Substitutions in a minibinder against a class III aminotransferase

Target, a class III aminotransferase from Pseudomonadota: MAALFAPPPLPLIMAAPNGARRTKSDHPCLPMTISETVAAAKACFHAGAGALHAHVRDPSGAHVLDAGLYRELLSEMRVAVPQMQVQITTEAVGKYTPEQQRELVYNVQPALVSVAVREMVPDGGENQAKAFYEWAFSHECAVQHIVYSADDLDRFFNLAAAGTLTGDSHQLLFVLGRYAAGQESAPEDLVPFLEKLAERGGGQVLDWAVCAFGHRETDCLVEAVRRGGKTRIGFENGLWNRSGERAKDNADRVRDLVSALTEHSLMPA

Starting binder: SDRRILREIARLFRRMFRAWRQGDWQAERALRREGKRRHEDIMRNGSPRLRRRLRRLLKYFEAELKRM

All structures and binding outcomes here came from prediction, and none was measured.

1. Once G23M+E62L was made, the predicted interaction with the target was strengthened. Binder G23, in a loop, had only grazed target P82 and Q83, whereas methionine supplied a side chain to rest against Q83. In helix 3, binder E62 had touched target M1 and L4 and hydrogen-bonded to the M1 backbone. Leucine kept only the L4 contact, but may have suited that nonpolar patch better than a carboxylate. Either substitution could have been responsible, and the pair became the current lead.

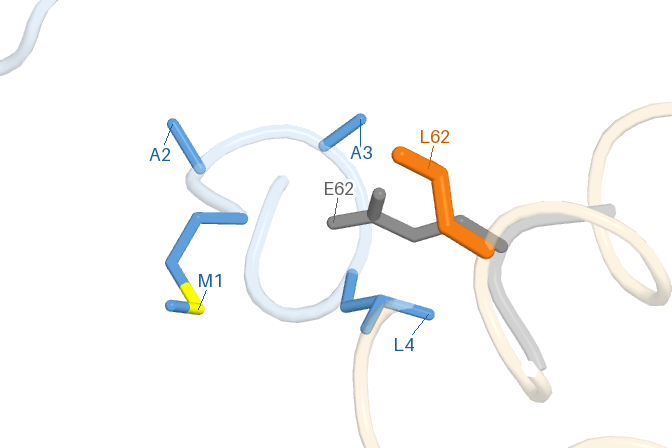
Binder E62L beside target M1, A2, A3 and L4, with the old side chain gray, the new one orange and target residues blue. Dashes in these pictures mark polar contacts in a single prediction; only those that persist from model to model count as bonds in the text.

2. K36R+L58A probably improved binding, according to the prediction. In helix 2, binder R36 retained the lysine's salt bridge to target E140 and its hydrogen bond to the F137 backbone, and added one to the S138 backbone, as arginine's several donors allow. In helix 3, the shorter binder A58 left target M1 but still met L4. Binder I9, L12 and M16 gained contact with target F5, while binder F17 and L65 left target L4 and binder R33 lost its salt bridge. Both substitutions were carried forward.

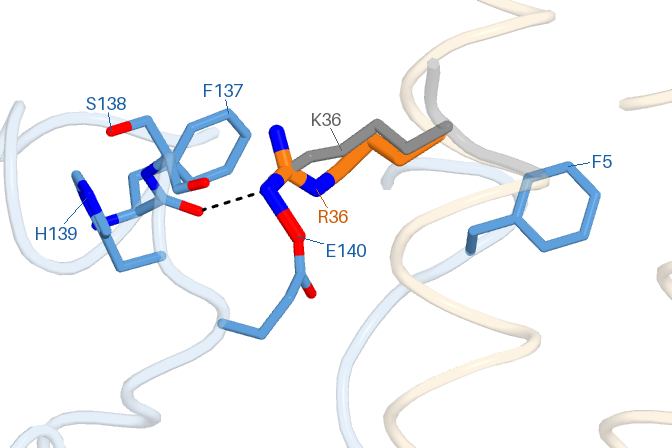
Binder K36R with target F5, F137, S138, H139 and E140.

3. For R33N+L62V, the direction of predicted binding was steeply downward. Binder N33, in helix 2, lay against target E140 as the arginine had. Binder L62 had no consistent contact in the current lead, and valine merely brushed target M1, A2 and A3. Binder R32 also stopped resting against target E140. These small shifts did not explain so large a loss, although removing a positive charge beside a glutamate may have contributed. The variant was dropped.

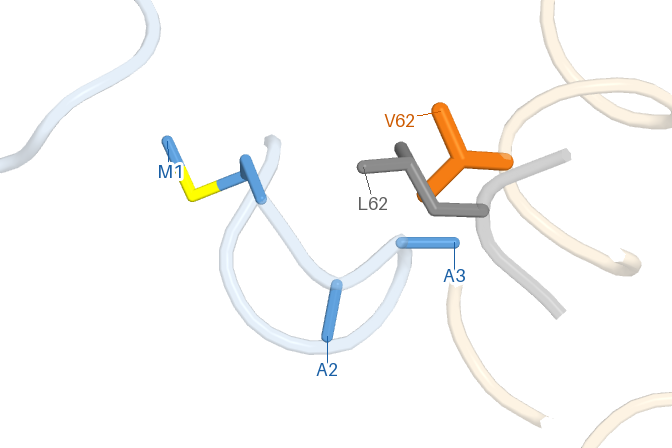
Binder L62V near target M1, A2 and A3.

4. The R32Y+E40R variant was modelled to associate with the target far less readily than the current lead. Binder R32, in helix 2, had run along target F5, A6 and P7 and formed a salt bridge with E140. Tyrosine instead touched target F5 and P8 and hydrogen-bonded to the F5 backbone. Binder position 40, formerly just within reach of target F137, gained a salt bridge to E140, but the binder adopted a different pose. The new bridge apparently did not make up for the old arrangement, and neither substitution was kept.

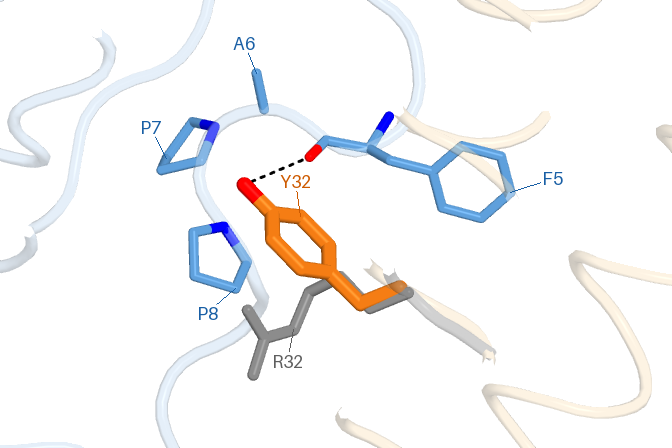
Binder R32Y with target F5, A6, P7 and P8, the old binder superimposed on the new pose.

5. With R29N+R36N swapped in, the design ended up a much weaker binder in the prediction. Binder R29, in helix 2, had hydrogen-bonded to the backbones of target Q109, P110, H139 and E140, whereas asparagine scarcely reached A111. Binder N36 hydrogen-bonded to target E140 but lost the salt bridge and the backbone bonds to F137 and S138. Another bridge to target E140 passed from binder R32 to R33. Lost reach and charge at one or both positions were the likely cause, and the current lead stood.

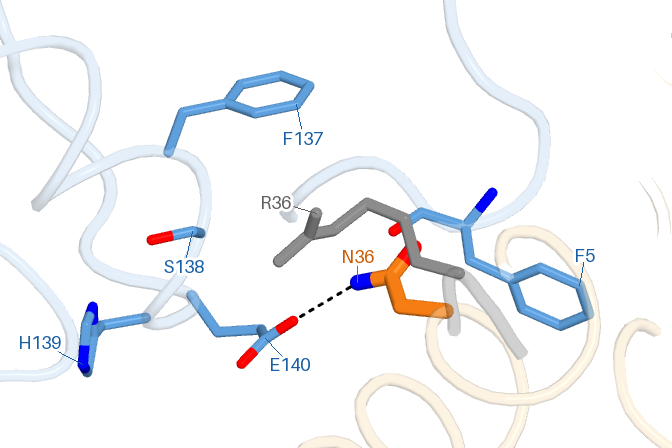
Binder R36N beside target F5, F137, S138, H139 and E140.

6. Once W20Y+L65K was made, the computed interaction was strengthened. In helix 1, binder Y20 covered target P8 and P9 as tryptophan had, preserving an aromatic ring against the prolines. In helix 3, binder L65 had lacked a stable contact, but lysine lay along target L4 and hydrogen-bonded to the backbones of A3, L4 and A6. An amino group among backbone carbonyls was a plausible source of the gain, though it was not tested alone. Binder F17 regained target L4 and binder Q22 made a backbone hydrogen bond with target Q83, while binder I9, L12 and M16 left target F5. This variant became the current lead.

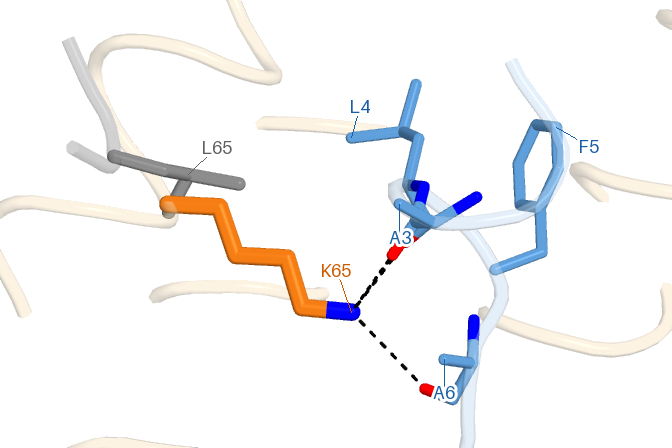
Binder L65K with target A3, L4, F5 and A6, the old binder superimposed on the new pose.

7. Y20M+R32Y probably impaired binding, and by a large predicted margin. Binder M20 still touched target P8 and P9, though without a ring. Binder Y32 again hydrogen-bonded to the target F5 backbone, and exchanged P7 for L4, A6 and E140. New contacts appeared elsewhere, but binder F13, F17 and Q22 lost their links to target F5, L4 and Q83, respectively. Both R32Y variants had fared badly, suggesting a preference for arginine there, although each carried a second substitution. The pair was discarded.

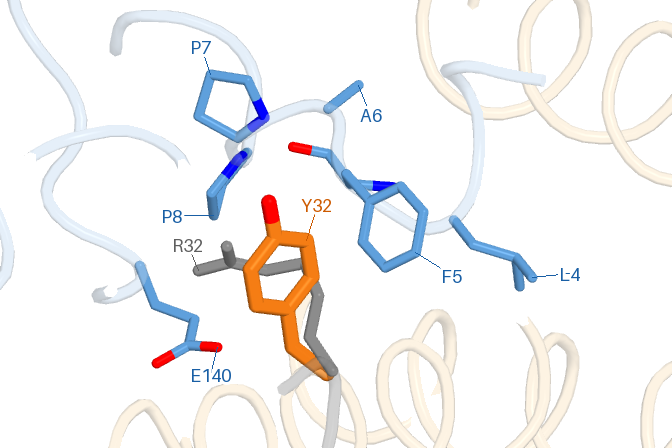
Binder R32Y among target L4, F5, A6, P7, P8 and E140.

8. For M23E+R33K, predicted binding moved in no clear direction. Binder E23 stayed against target Q83 and added a hydrogen bond to it, while binder Q22 lost its own, perhaps an even exchange. Binder K33 gave up contact with target H139 but kept a positive charge next to E140. The current lead retained M23 and R33.

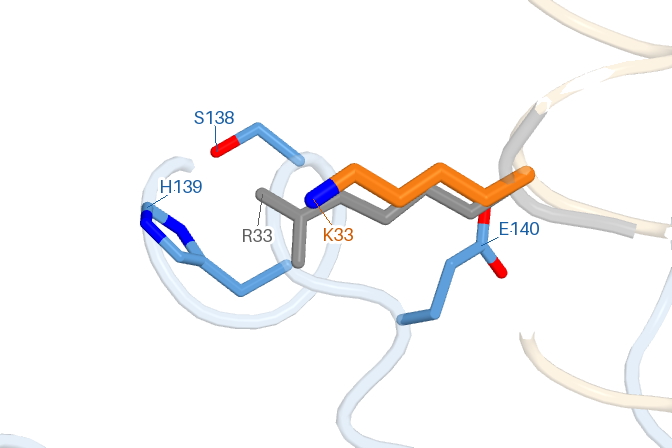
Binder R33K beside target S138, H139 and E140.

9. The Y20E+W25A variant was predicted to associate far less readily than the current lead. Binder Y20 had covered target P8 and P9, and binder W25, in helix 2, had nestled against target P8, Q83 and Q85 with a hydrogen bond to the Q83 backbone. The variant could not be placed reliably on the target, so its new contacts were unknown. Removing both rings around target P8 probably took away an anchor, though their separate contributions were unresolved. Neither substitution was kept.

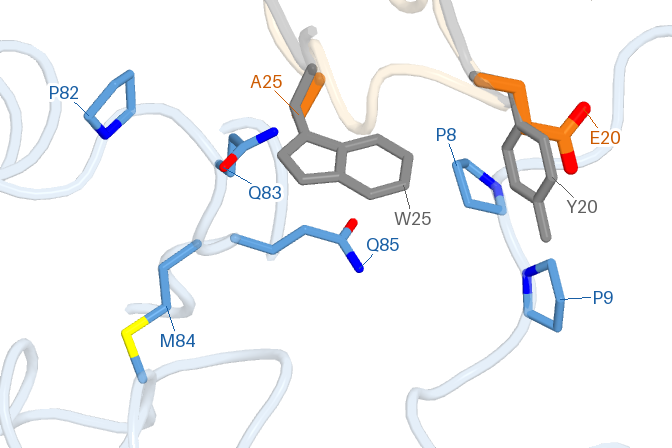
Binder Y20E+W25A with target P8, P9, P82, Q83, M84 and Q85, the variant superimposed on the earlier design's pose.

10. With Q26R+R36M swapped in, the design ended up a weaker predicted binder. Binder Q26, in helix 2, had hydrogen-bonded to target R78, and arginine put a second positive charge close to that residue. Binder M36 kept a nonpolar contact with target F5 but lost F137 and the salt bridge to E140. Repulsion at one site, lost attraction at the other, or both could account for the decline. The current lead was unchanged.

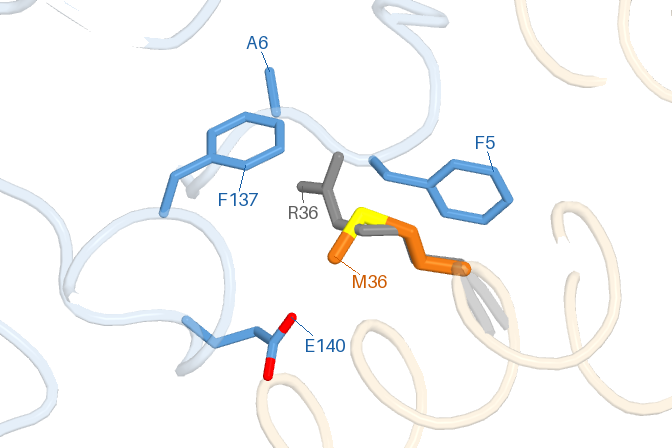
Binder R36M with target F5, A6, F137 and E140.

11. Once E28R+R36N was made, the modelled interaction was undermined. Binder R28, in helix 2, kept the glutamate's contact with target P8 and added a hydrogen bond to the A6 backbone. Binder N36 bonded to the target F5 backbone but no longer reached F137 or E140. Binder R32 gained contacts, while binder F17, Q22 and H39 lost some. Every variant that replaced binder R36 had fared worse, which pointed to a need for a long cationic side chain there without isolating it. The variant was set aside.

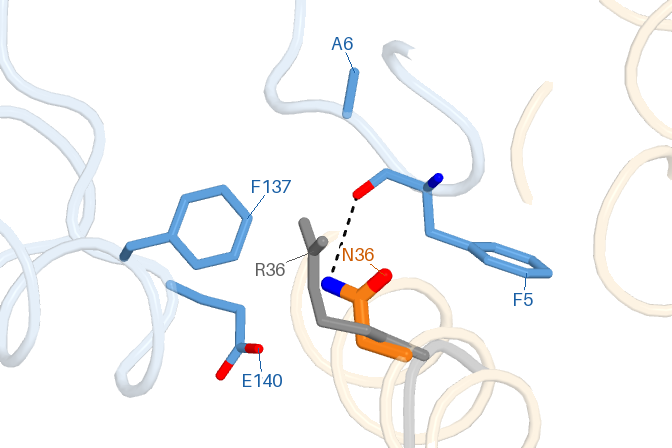
Binder R36N with target F5, A6, F137 and E140.

12. H39Y+F61A probably improved binding, as computed. Binder Y39, in helix 2, sat against target M1 and F5 just as histidine had, and binder A61, in helix 3, still touched target L4 despite losing the ring. The contact partners therefore did not explain the gain. Tyrosine may have covered the nonpolar patch more fully, or alanine may have eased crowding near target L4. Both substitutions entered the current lead.

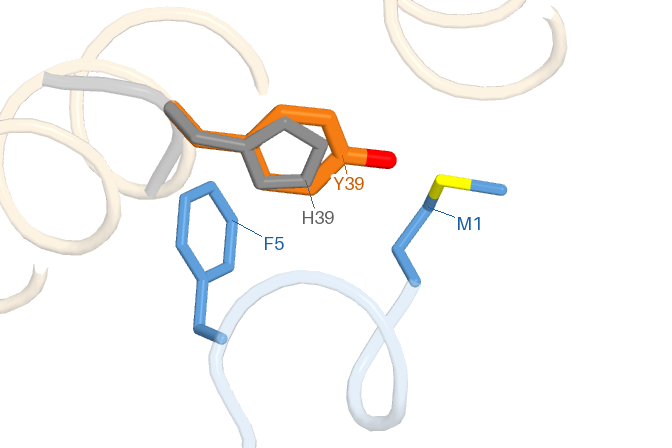
Binder H39Y against target M1 and F5.

13. For S1G+R33K, the direction of predicted binding was essentially flat. Binder position 1, in the terminal loop, made no lasting contact as either serine or glycine. Binder K33 lost the arginine's hydrogen bond to the target H139 backbone but remained against E140. With the other substitution away from the interface, this was the clearest sign that the bond was dispensable. Neither change was adopted.

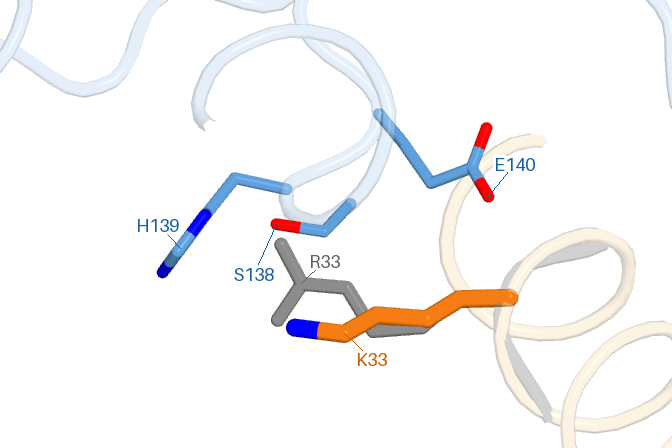
Binder R33K near target S138, H139 and E140.

14. The Q22N+R33K variant was expected to associate about as readily as the current lead. Binder N22, at the end of helix 1, preserved the backbone hydrogen bond with target Q83, consistent with a contact that depended little on side-chain length. Binder K33 again kept target E140 and let go of H139. Binder Q26 lost its hydrogen bond to target R78 with no evident net cost. The current lead stayed in place.

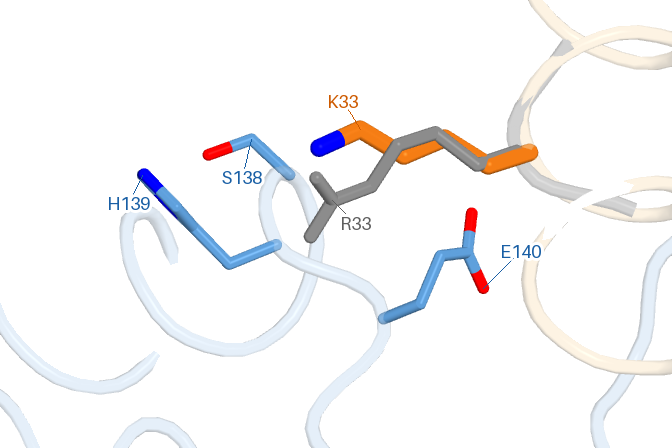
Binder R33K alongside target S138, H139 and E140.

15. With R29L+L62F swapped in, the design ended up a far weaker binder in the model. Leucine has no side-chain donors, and binder L29 lost the bonds to the backbones of target Q109, P110, H139 and E140, only skimming A111 and E140. Binder F62 touched target A3 as leucine had in the current lead, and binder Q26 lost its bond to target R78. Together with variant 5, this implicated the loss of binder R29, although a cost from the bulkier F62 could not be excluded. The pair was dropped.

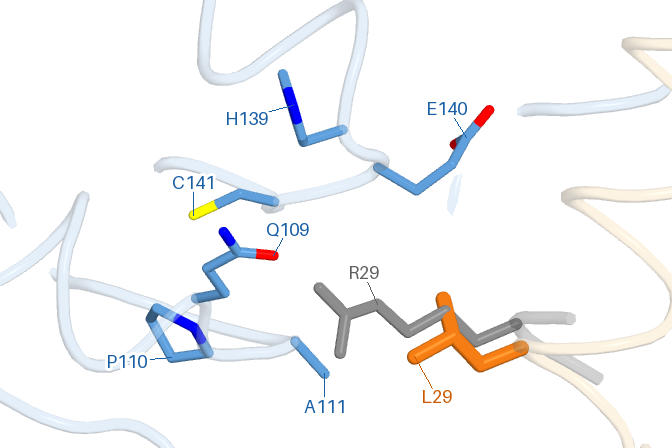
Binder R29L among target Q109, P110, A111, H139, E140 and C141.

16. Once Q26D+R33K was made, the predicted interaction was preserved at about the level of the current lead. Binder D26 turned the hydrogen bond with target R78 into a salt bridge. Meanwhile, binder K33 lost the backbone bond to target H139, and binder Q22 lost its bond to target Q83. The complementary charge brought no net gain, perhaps because these losses or the cost of shedding water offset it. Neither substitution was carried forward.

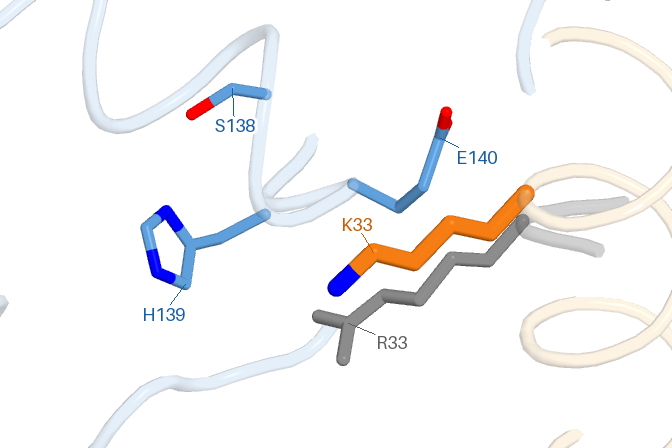
Binder R33K with target S138, H139 and E140.

The best design overall was variant 12, which carried W20Y+G23M+K36R+H39Y+L58A+F61A+E62L+L65K. It was predicted to bind far better than the starting binder, and its interface was modelled with confidence.

Final binder: SDRRILREIARLFRRMFRAYRQMDWQAERALRREGRRRYEDIMRNGSPRLRRRLRRLAKYALAEKKRM

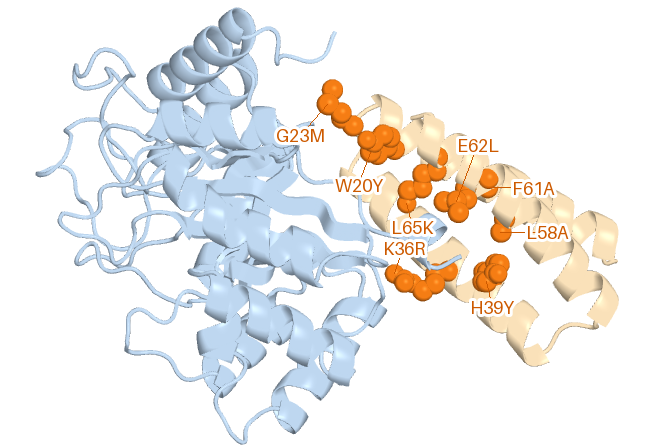
The whole final complex, with the target pale blue, the binder pale orange and side chains that differ from the start as orange spheres.

The predictions favored long, positively charged side chains on helix 2, facing the region around target E140. Binder R29 bonded to the backbones of target Q109, P110, H139 and E140, while binder R32 and R36 combined salt bridges to target E140 with contact on F5. Binder position 33 accepted lysine as well as arginine. Aromatic residues were favored near target P8, with binder Y20 extending to target P9 and binder W25 to target Q83 and Q85.

Around the target's nonpolar M1 to F5 segment, the favored surface combined binder rings F13, F17 and Y39 with the smaller A58, A61 and L62, and binder K65 supplied hydrogen bonds to the target backbone. Because substitutions came in pairs, these individual preferences remained inferences. The predictions weighed against variants that replaced binder R29, R32, R33 or R36 with neutral residues, removed both rings at binder positions 20 and 25, or, less certainly, placed a positive charge beside target R78.